# Substitutions at a nanobody interface with an FMN reductase-like protein

The target was an NADPH-dependent FMN reductase-like domain-containing protein.

Target sequence: MAQLSALALVCTLSPSPTPSSSETMARHVLAELEKHDVRTSSVRVVDYDVAPGVATDMGGGDQWPELRRQVLAADVVVIASPIWLGHPASVTQRVLERLNAESSETDDQGRPILYGKVGLVAVVGNEDGAHKVTADVMQGLNDVGFTLPAQGGTYWVGEAMQKVDYQDLEGIPEIVATTTANAARNAAHLARTLREVEYPAP

Starting nanobody, numbered sequentially: DVQLVESGGGLVQPGGSLRLSCAASESIVGLYPMAWYRQGPGEQRELVAVILTTDKALYADSVKGRFTISRDNAKNMVYLLMSNLRPEDTAVYYCNRMYTGPWGQGTQVTVSS

All structures and binding effects described here were computed, not measured.

## Variant 1

The nanobody received Leu31Gln, Val50Pro and Arg97Glu. Leu31 in CDR1 had made a backbone hydrogen bond to target Arg69, and Val50 in CDR2 had grazed target Ser16. Arg97 in CDR3 had bonded to the target's Thr40 backbone, close to the similarly charged Arg39.

The variant ranked far worse than the start, with no reliable docking. Glutamate might have relieved charge repulsion, but proline could have distorted the strand supporting CDR2.

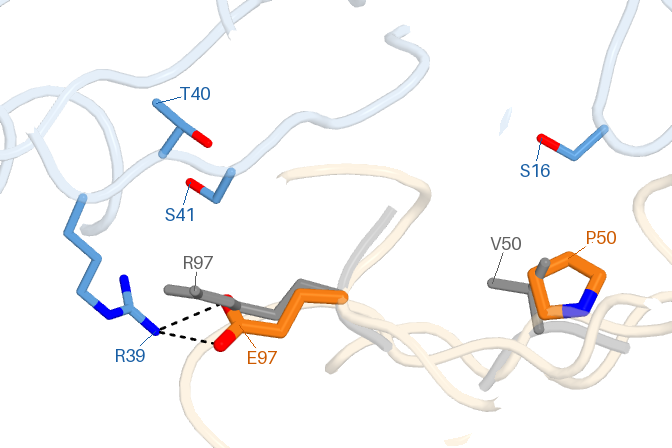
Arg97Glu and Val50Pro near Ser16, Arg39 and Thr40, with old side chains gray, new ones orange and target residues blue. Each close-up shows one of several predicted models, with close polar atoms joined by dashes; the text follows the consensus of the predictions, so the two can differ.

## Variant 2

Glu26Ile, Leu31Glu and Pro33Arg altered CDR1. The original residues had provided, respectively, a salt bridge to target Arg39, the backbone bond to Arg69 and packing against Val43.

Computed binding went down sharply, and the complex could not be placed confidently. Isoleucine cannot form a salt bridge, and arginine may have been too large for position 33.

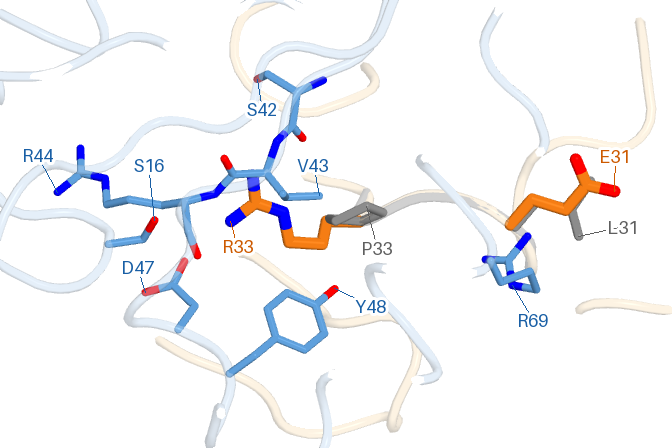
Pro33Arg and Leu31Glu overlaid on the earlier design's pose, near target Val43, Tyr48 and Arg69.

## Variant 3

Val50Tyr and Leu58Ile changed two CDR2 residues near target Ser16. Val50 had only brushed it, while Leu58 had rested against both Ser16 and Asp47.

The pair was predicted to be severely damaging. No dependable pose emerged, so contacts offered no explanation, although tyrosine's bulk may have crowded the site.

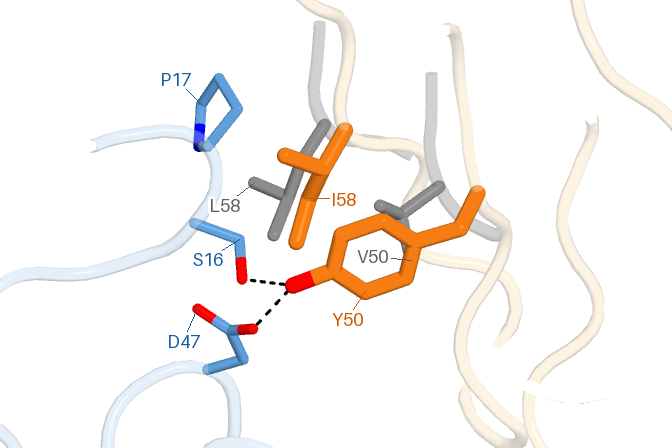
Leu58Ile and Val50Tyr beside target Ser16, Pro17 and Asp47.

## Variant 4

Thr54Ile in CDR2 accompanied Met98Tyr and Tyr99Trp in CDR3. Thr54 had packed against target Tyr48. Met98 had lightly touched target Ser16, Glu23 and Ser42, and Tyr99 had just reached Arg27.

This variant ranked better and became the running best. Ile54 covered target Tyr48, Gln63 and Glu66. Tyr98 hydrogen-bonded to target Ser16 and Glu23 and packed against Glu23 and Val43, while Trp99 lay against Arg27. Larger side chains probably filled loosely occupied space, though none could be credited alone.

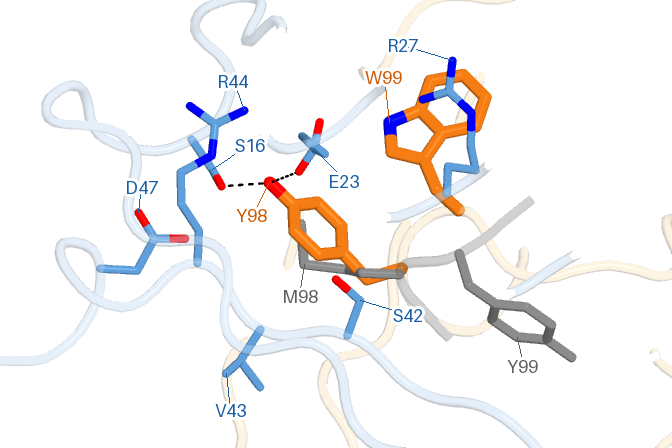
Met98Tyr and Tyr99Trp with target Ser16, Glu23, Arg27 and Val43.

## Variant 5

Leu31Ser and Pro33Leu replaced the CDR1 residues contacting target Arg69 and Val43, respectively.

The result was a predicted loss. Both contacts survived, but binder Thr100 stopped packing against target Thr40 and Ser41. The local contacts did not explain this, although removing a rigid proline may have loosened the loop.

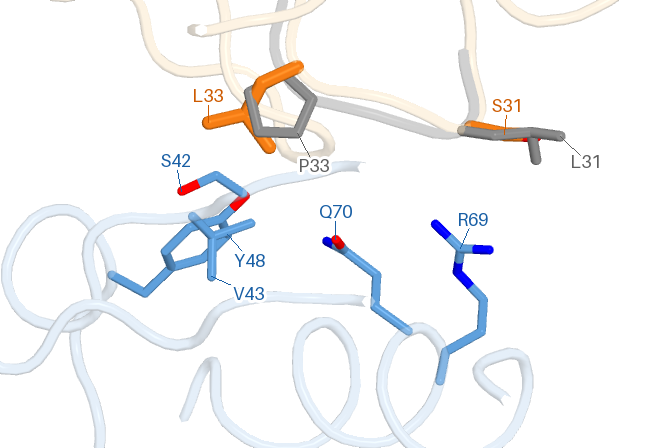
Pro33Leu and Leu31Ser near target Val43 and Arg69.

## Variant 6

Ile28Glu in CDR1 was paired with Thr53Phe in CDR2. Ile28 had skimmed target Arg39, whereas Thr53 had hydrogen-bonded to Tyr48, Glu66 and Gln70 and packed against Glu66.

The combination was computed to be highly unfavorable, leaving the binding orientation uncertain. Phenylalanine lacks a hydroxyl and may have been too bulky for this polar site.

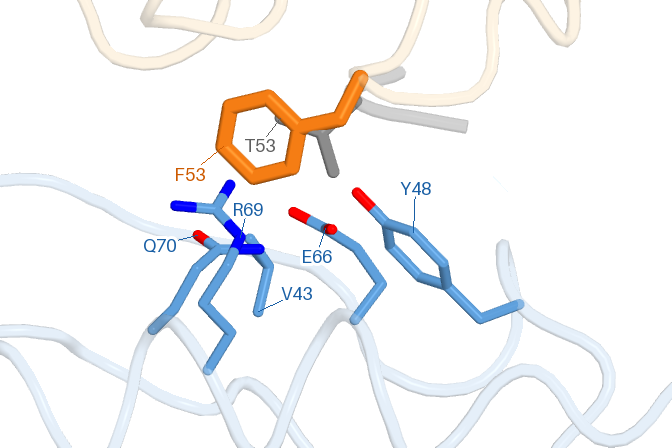
Thr53Phe among target Tyr48, Glu66, Arg69 and Gln70.

## Variant 7

Leu31Glu, Thr53Leu and Tyr98His spanned all three CDRs. Leu31 had bonded to target Arg69, Thr53 to Tyr48, Glu66 and Gln70, and Tyr98 to Ser16 and Glu23.

Computed binding went down, and the pose shifted. Glu31 made no lasting contact, Leu53 only grazed the target, and His98 kept just the bond to Ser16. Losing several hydrogen bonds plausibly outweighed new packing between binder Trp99 and target Ser42.

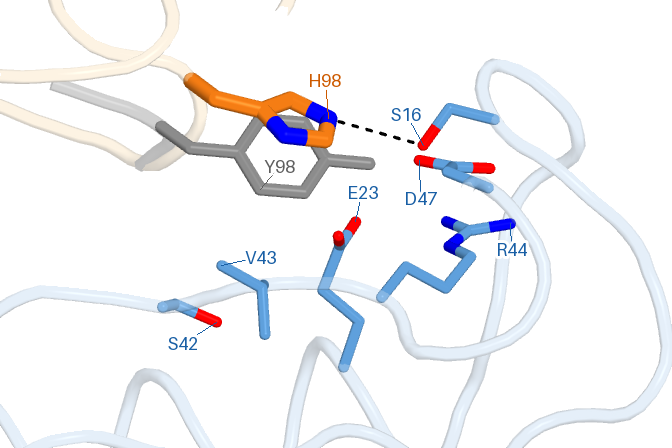
Tyr98His near target Ser16, Glu23 and Val43.

## Variant 8

Thr53His, Leu58Asn and Trp99Asp came together. Thr53 had bonded to the target around Tyr48 and Glu66, Leu58 had packed against Ser16 and Asp47, and Trp99 against Arg27.

A large predicted loss followed, without a trustworthy pose. Histidine may have crowded position 53, while aspartate removed an aromatic surface and put negative charge near target Glu23.

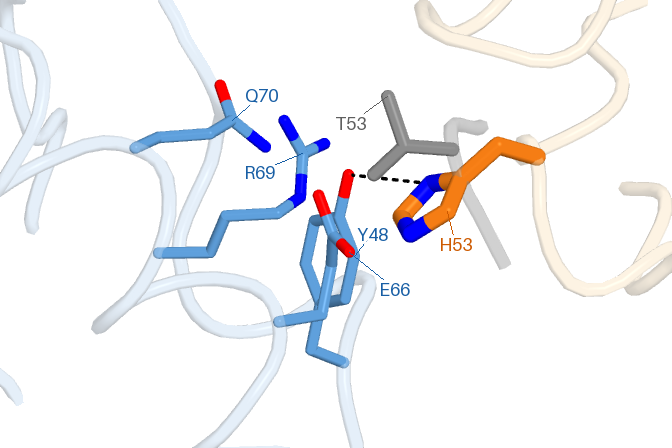
Thr53His beside target Tyr48, Glu66 and Gln70.

## Variant 9

Leu58Lys was combined with Thr100Ala in CDR3. Leu58 had lain against target Ser16 and Asp47, and Thr100 against Thr40 and Ser41.

The pair was predicted to be advantageous and joined the running best. Lys58 retained the packing and added a salt bridge to target Asp47, as its long chain and charged tip would allow. Ala100 made only slight contact, but binder Tyr98 gained a backbone bond to target Ser42, and Trp99 a hydrogen bond to Glu23. Either substitution may have contributed.

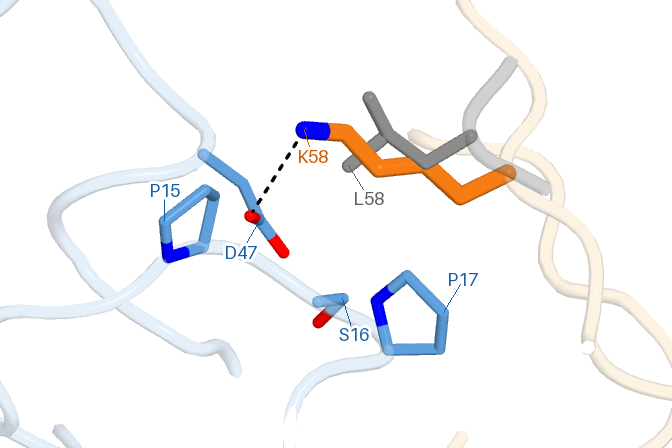
Leu58Lys with target Ser16, Pro17 and Asp47.

## Variant 10

Lys58Leu restored the original residue, alongside Tyr98Lys. Lys58 had paired with target Asp47, while Tyr98 had bonded to Ser16, Glu23 and Ser42 and packed against Glu23.

The variant ranked worse. Leu58 lost the salt bridge, and although Lys98 formed salt bridges to target Glu23 and Asp47, it also approached the positive Arg44. The new charge pairs apparently could not offset the combined costs, including the loss of aromatic packing.

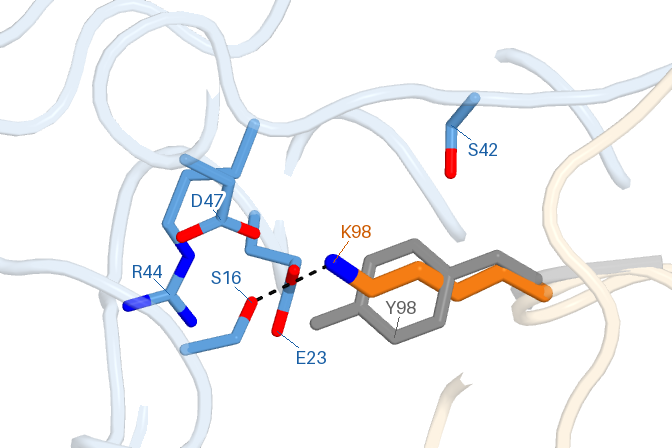
Tyr98Lys among target Glu23, Arg44 and Asp47.

## Variant 11

Leu31His and Thr53Ser were tested next. Leu31 had bonded through its backbone to target Arg69, and Thr53 had hydrogen-bonded to Tyr48 and Glu66.

These changes were computed to be unfavorable. All those bonds remained, and Ser53 also reached target Gln70, so the contacts did not account for the decline. Threonine's methyl group or leucine's shape may have helped organize the loops.

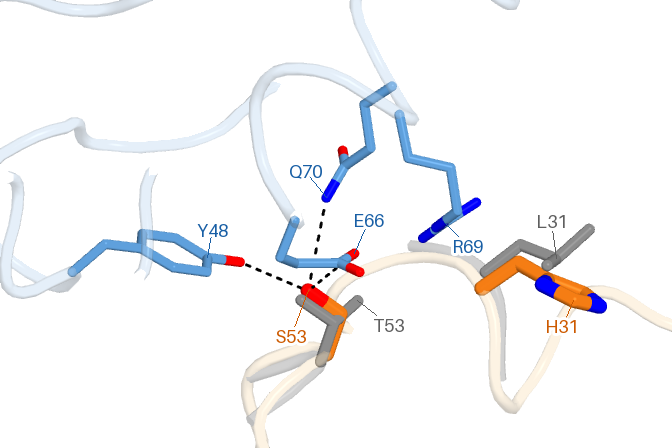
Thr53Ser and Leu31His near target Tyr48, Glu66, Arg69 and Gln70.

## Variant 12

Pro33Asp in CDR1 came with Ala57Thr in CDR2. Pro33 had packed against target Val43, while Ala57 had made no persistent contact.

Computed binding went up, giving a new running best. Asp33 hydrogen-bonded to and packed against target Tyr48, and binder Thr53 gained a backbone bond to the same residue. Binder Tyr98 added packing against Ser42 but lost its bond to Ser16. A short hydrogen-bond acceptor seemed to suit Tyr48, though an indirect effect of Thr57, still without steady contact, remained possible.

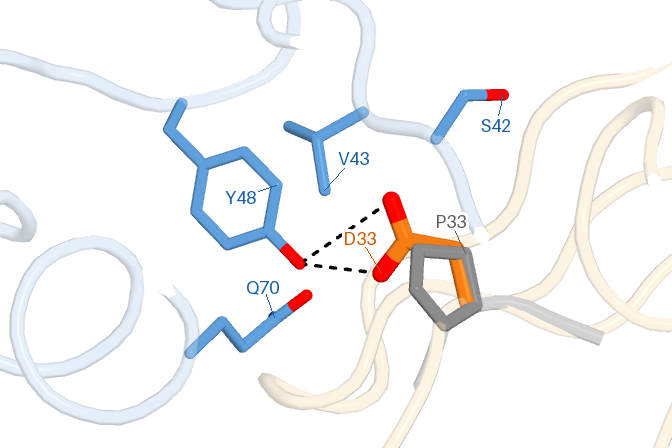
Pro33Asp beside target Val43 and Tyr48.

## Variant 13

Thr53Ala and Arg97Tyr replaced two hydrogen-bonding residues. Thr53 had engaged target Tyr48 and Glu66, and Arg97 had bonded to the Thr40 backbone near Arg39.

The substitutions were predicted to be damaging. Ala53 kept its backbone bond and packing but lost the side-chain bonds, and Tyr97 made only glancing contact. Binder Glu26 also lost its salt bridge to target Arg39. These losses probably outweighed Tyr98's new bonds to target Ser16 and Arg44.

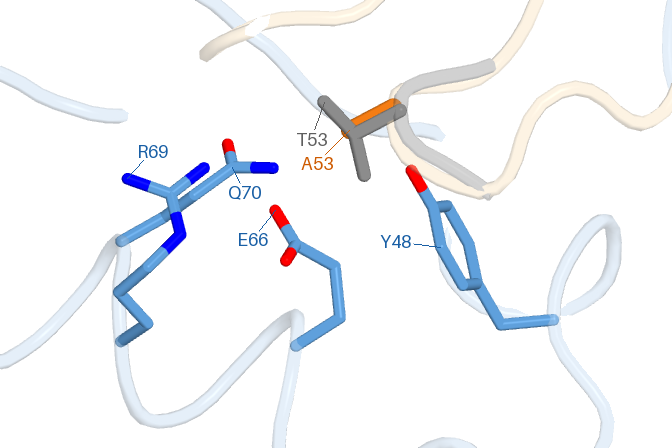
Thr53Ala near target Tyr48 and Glu66.

## Variant 14

Ile28Tyr and Leu31Phe accompanied Gly101Leu in CDR3. Ile28 had grazed target Arg39, while Leu31 and Gly101 had made backbone bonds to Arg69 and Glu34, respectively.

The outcome was a predicted loss. Phe31 added packing against target Arg69 and Ala73, but Tyr28 found no stable partner, and Leu101 traded the backbone bond for packing against target Ala31 and Glu34. Binder Val2 and Glu26 both lost contact with Arg39, suggesting that added bulk displaced this edge of the interface.

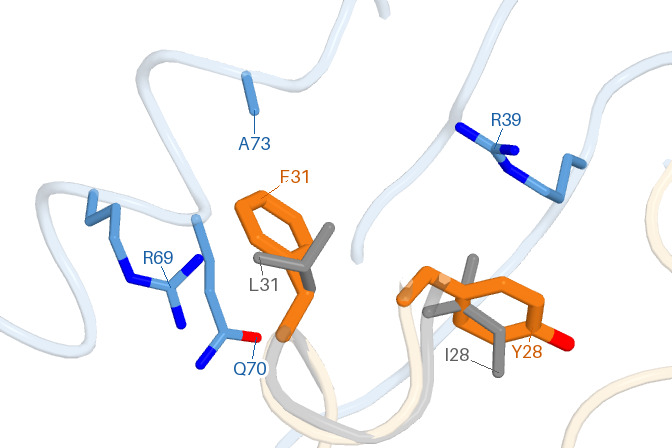
Leu31Phe and Ile28Tyr with target Arg39, Arg69 and Ala73.

## Variant 15

Tyr98Glu and Ala100Pro altered CDR3. Tyr98 had packed against target Ser16, Glu23 and Ser42 and bonded to the latter two. Ala100 had brushed Glu34, Thr40 and Ser41.

This variant ranked far worse. Glu98 bonded to target Ser16 but sat near the acidic Glu23 and Asp47, probably causing repulsion. Pro100 held no steady contact, and binder Val2 and Glu26 again lost target Arg39.

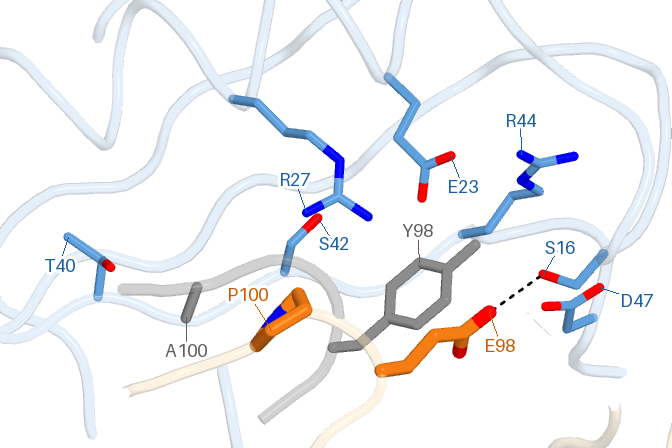
Tyr98Glu and Ala100Pro near target Ser16, Glu23, Thr40 and Asp47.

## The resulting design and the target's preferences

Variant 12 was the overall best, ranking far better than the start with a confidently predicted interface. It carried Pro33Asp, Thr54Ile, Ala57Thr, Leu58Lys, Met98Tyr, Tyr99Trp and Thr100Ala.

Final sequence: DVQLVESGGGLVQPGGSLRLSCAASESIVGLYDMAWYRQGPGEQRELVAVILTIDKTKYADSVKGRFTISRDNAKNMVYLLMSNLRPEDTAVYYCNRYWAGPWGQGTQVTVSS

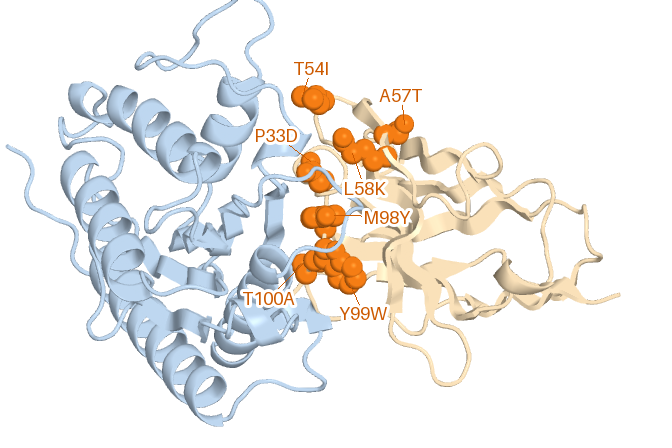
The final complex, with the target pale blue, the binder pale orange and side chains that differ from the start as orange spheres.

Because substitutions came in groups, preferences at single positions remained inferences. Around target Tyr48 and Glu66, the predictions favored compact polar binder residues, Asp33 and Thr53, beside hydrophobic Leu52 and Ile54. Target Asp47 was suited by a long, positive side chain at binder position 58. Target Glu23 and Arg27 were best met by aromatics able to donate hydrogen bonds, Tyr98 and Trp99.

The predictions also favored keeping binder Glu26 paired with target Arg39, along with the bonds from Leu31 to Arg69, Arg97 to Thr40 and Gly101 to Glu34. They argued against bulky residues at binder position 53, acidic ones at 98 or 99, and proline or tyrosine at 50. Every variant that replaced Leu31 or Thr53 ranked worse, even when the local contacts survived.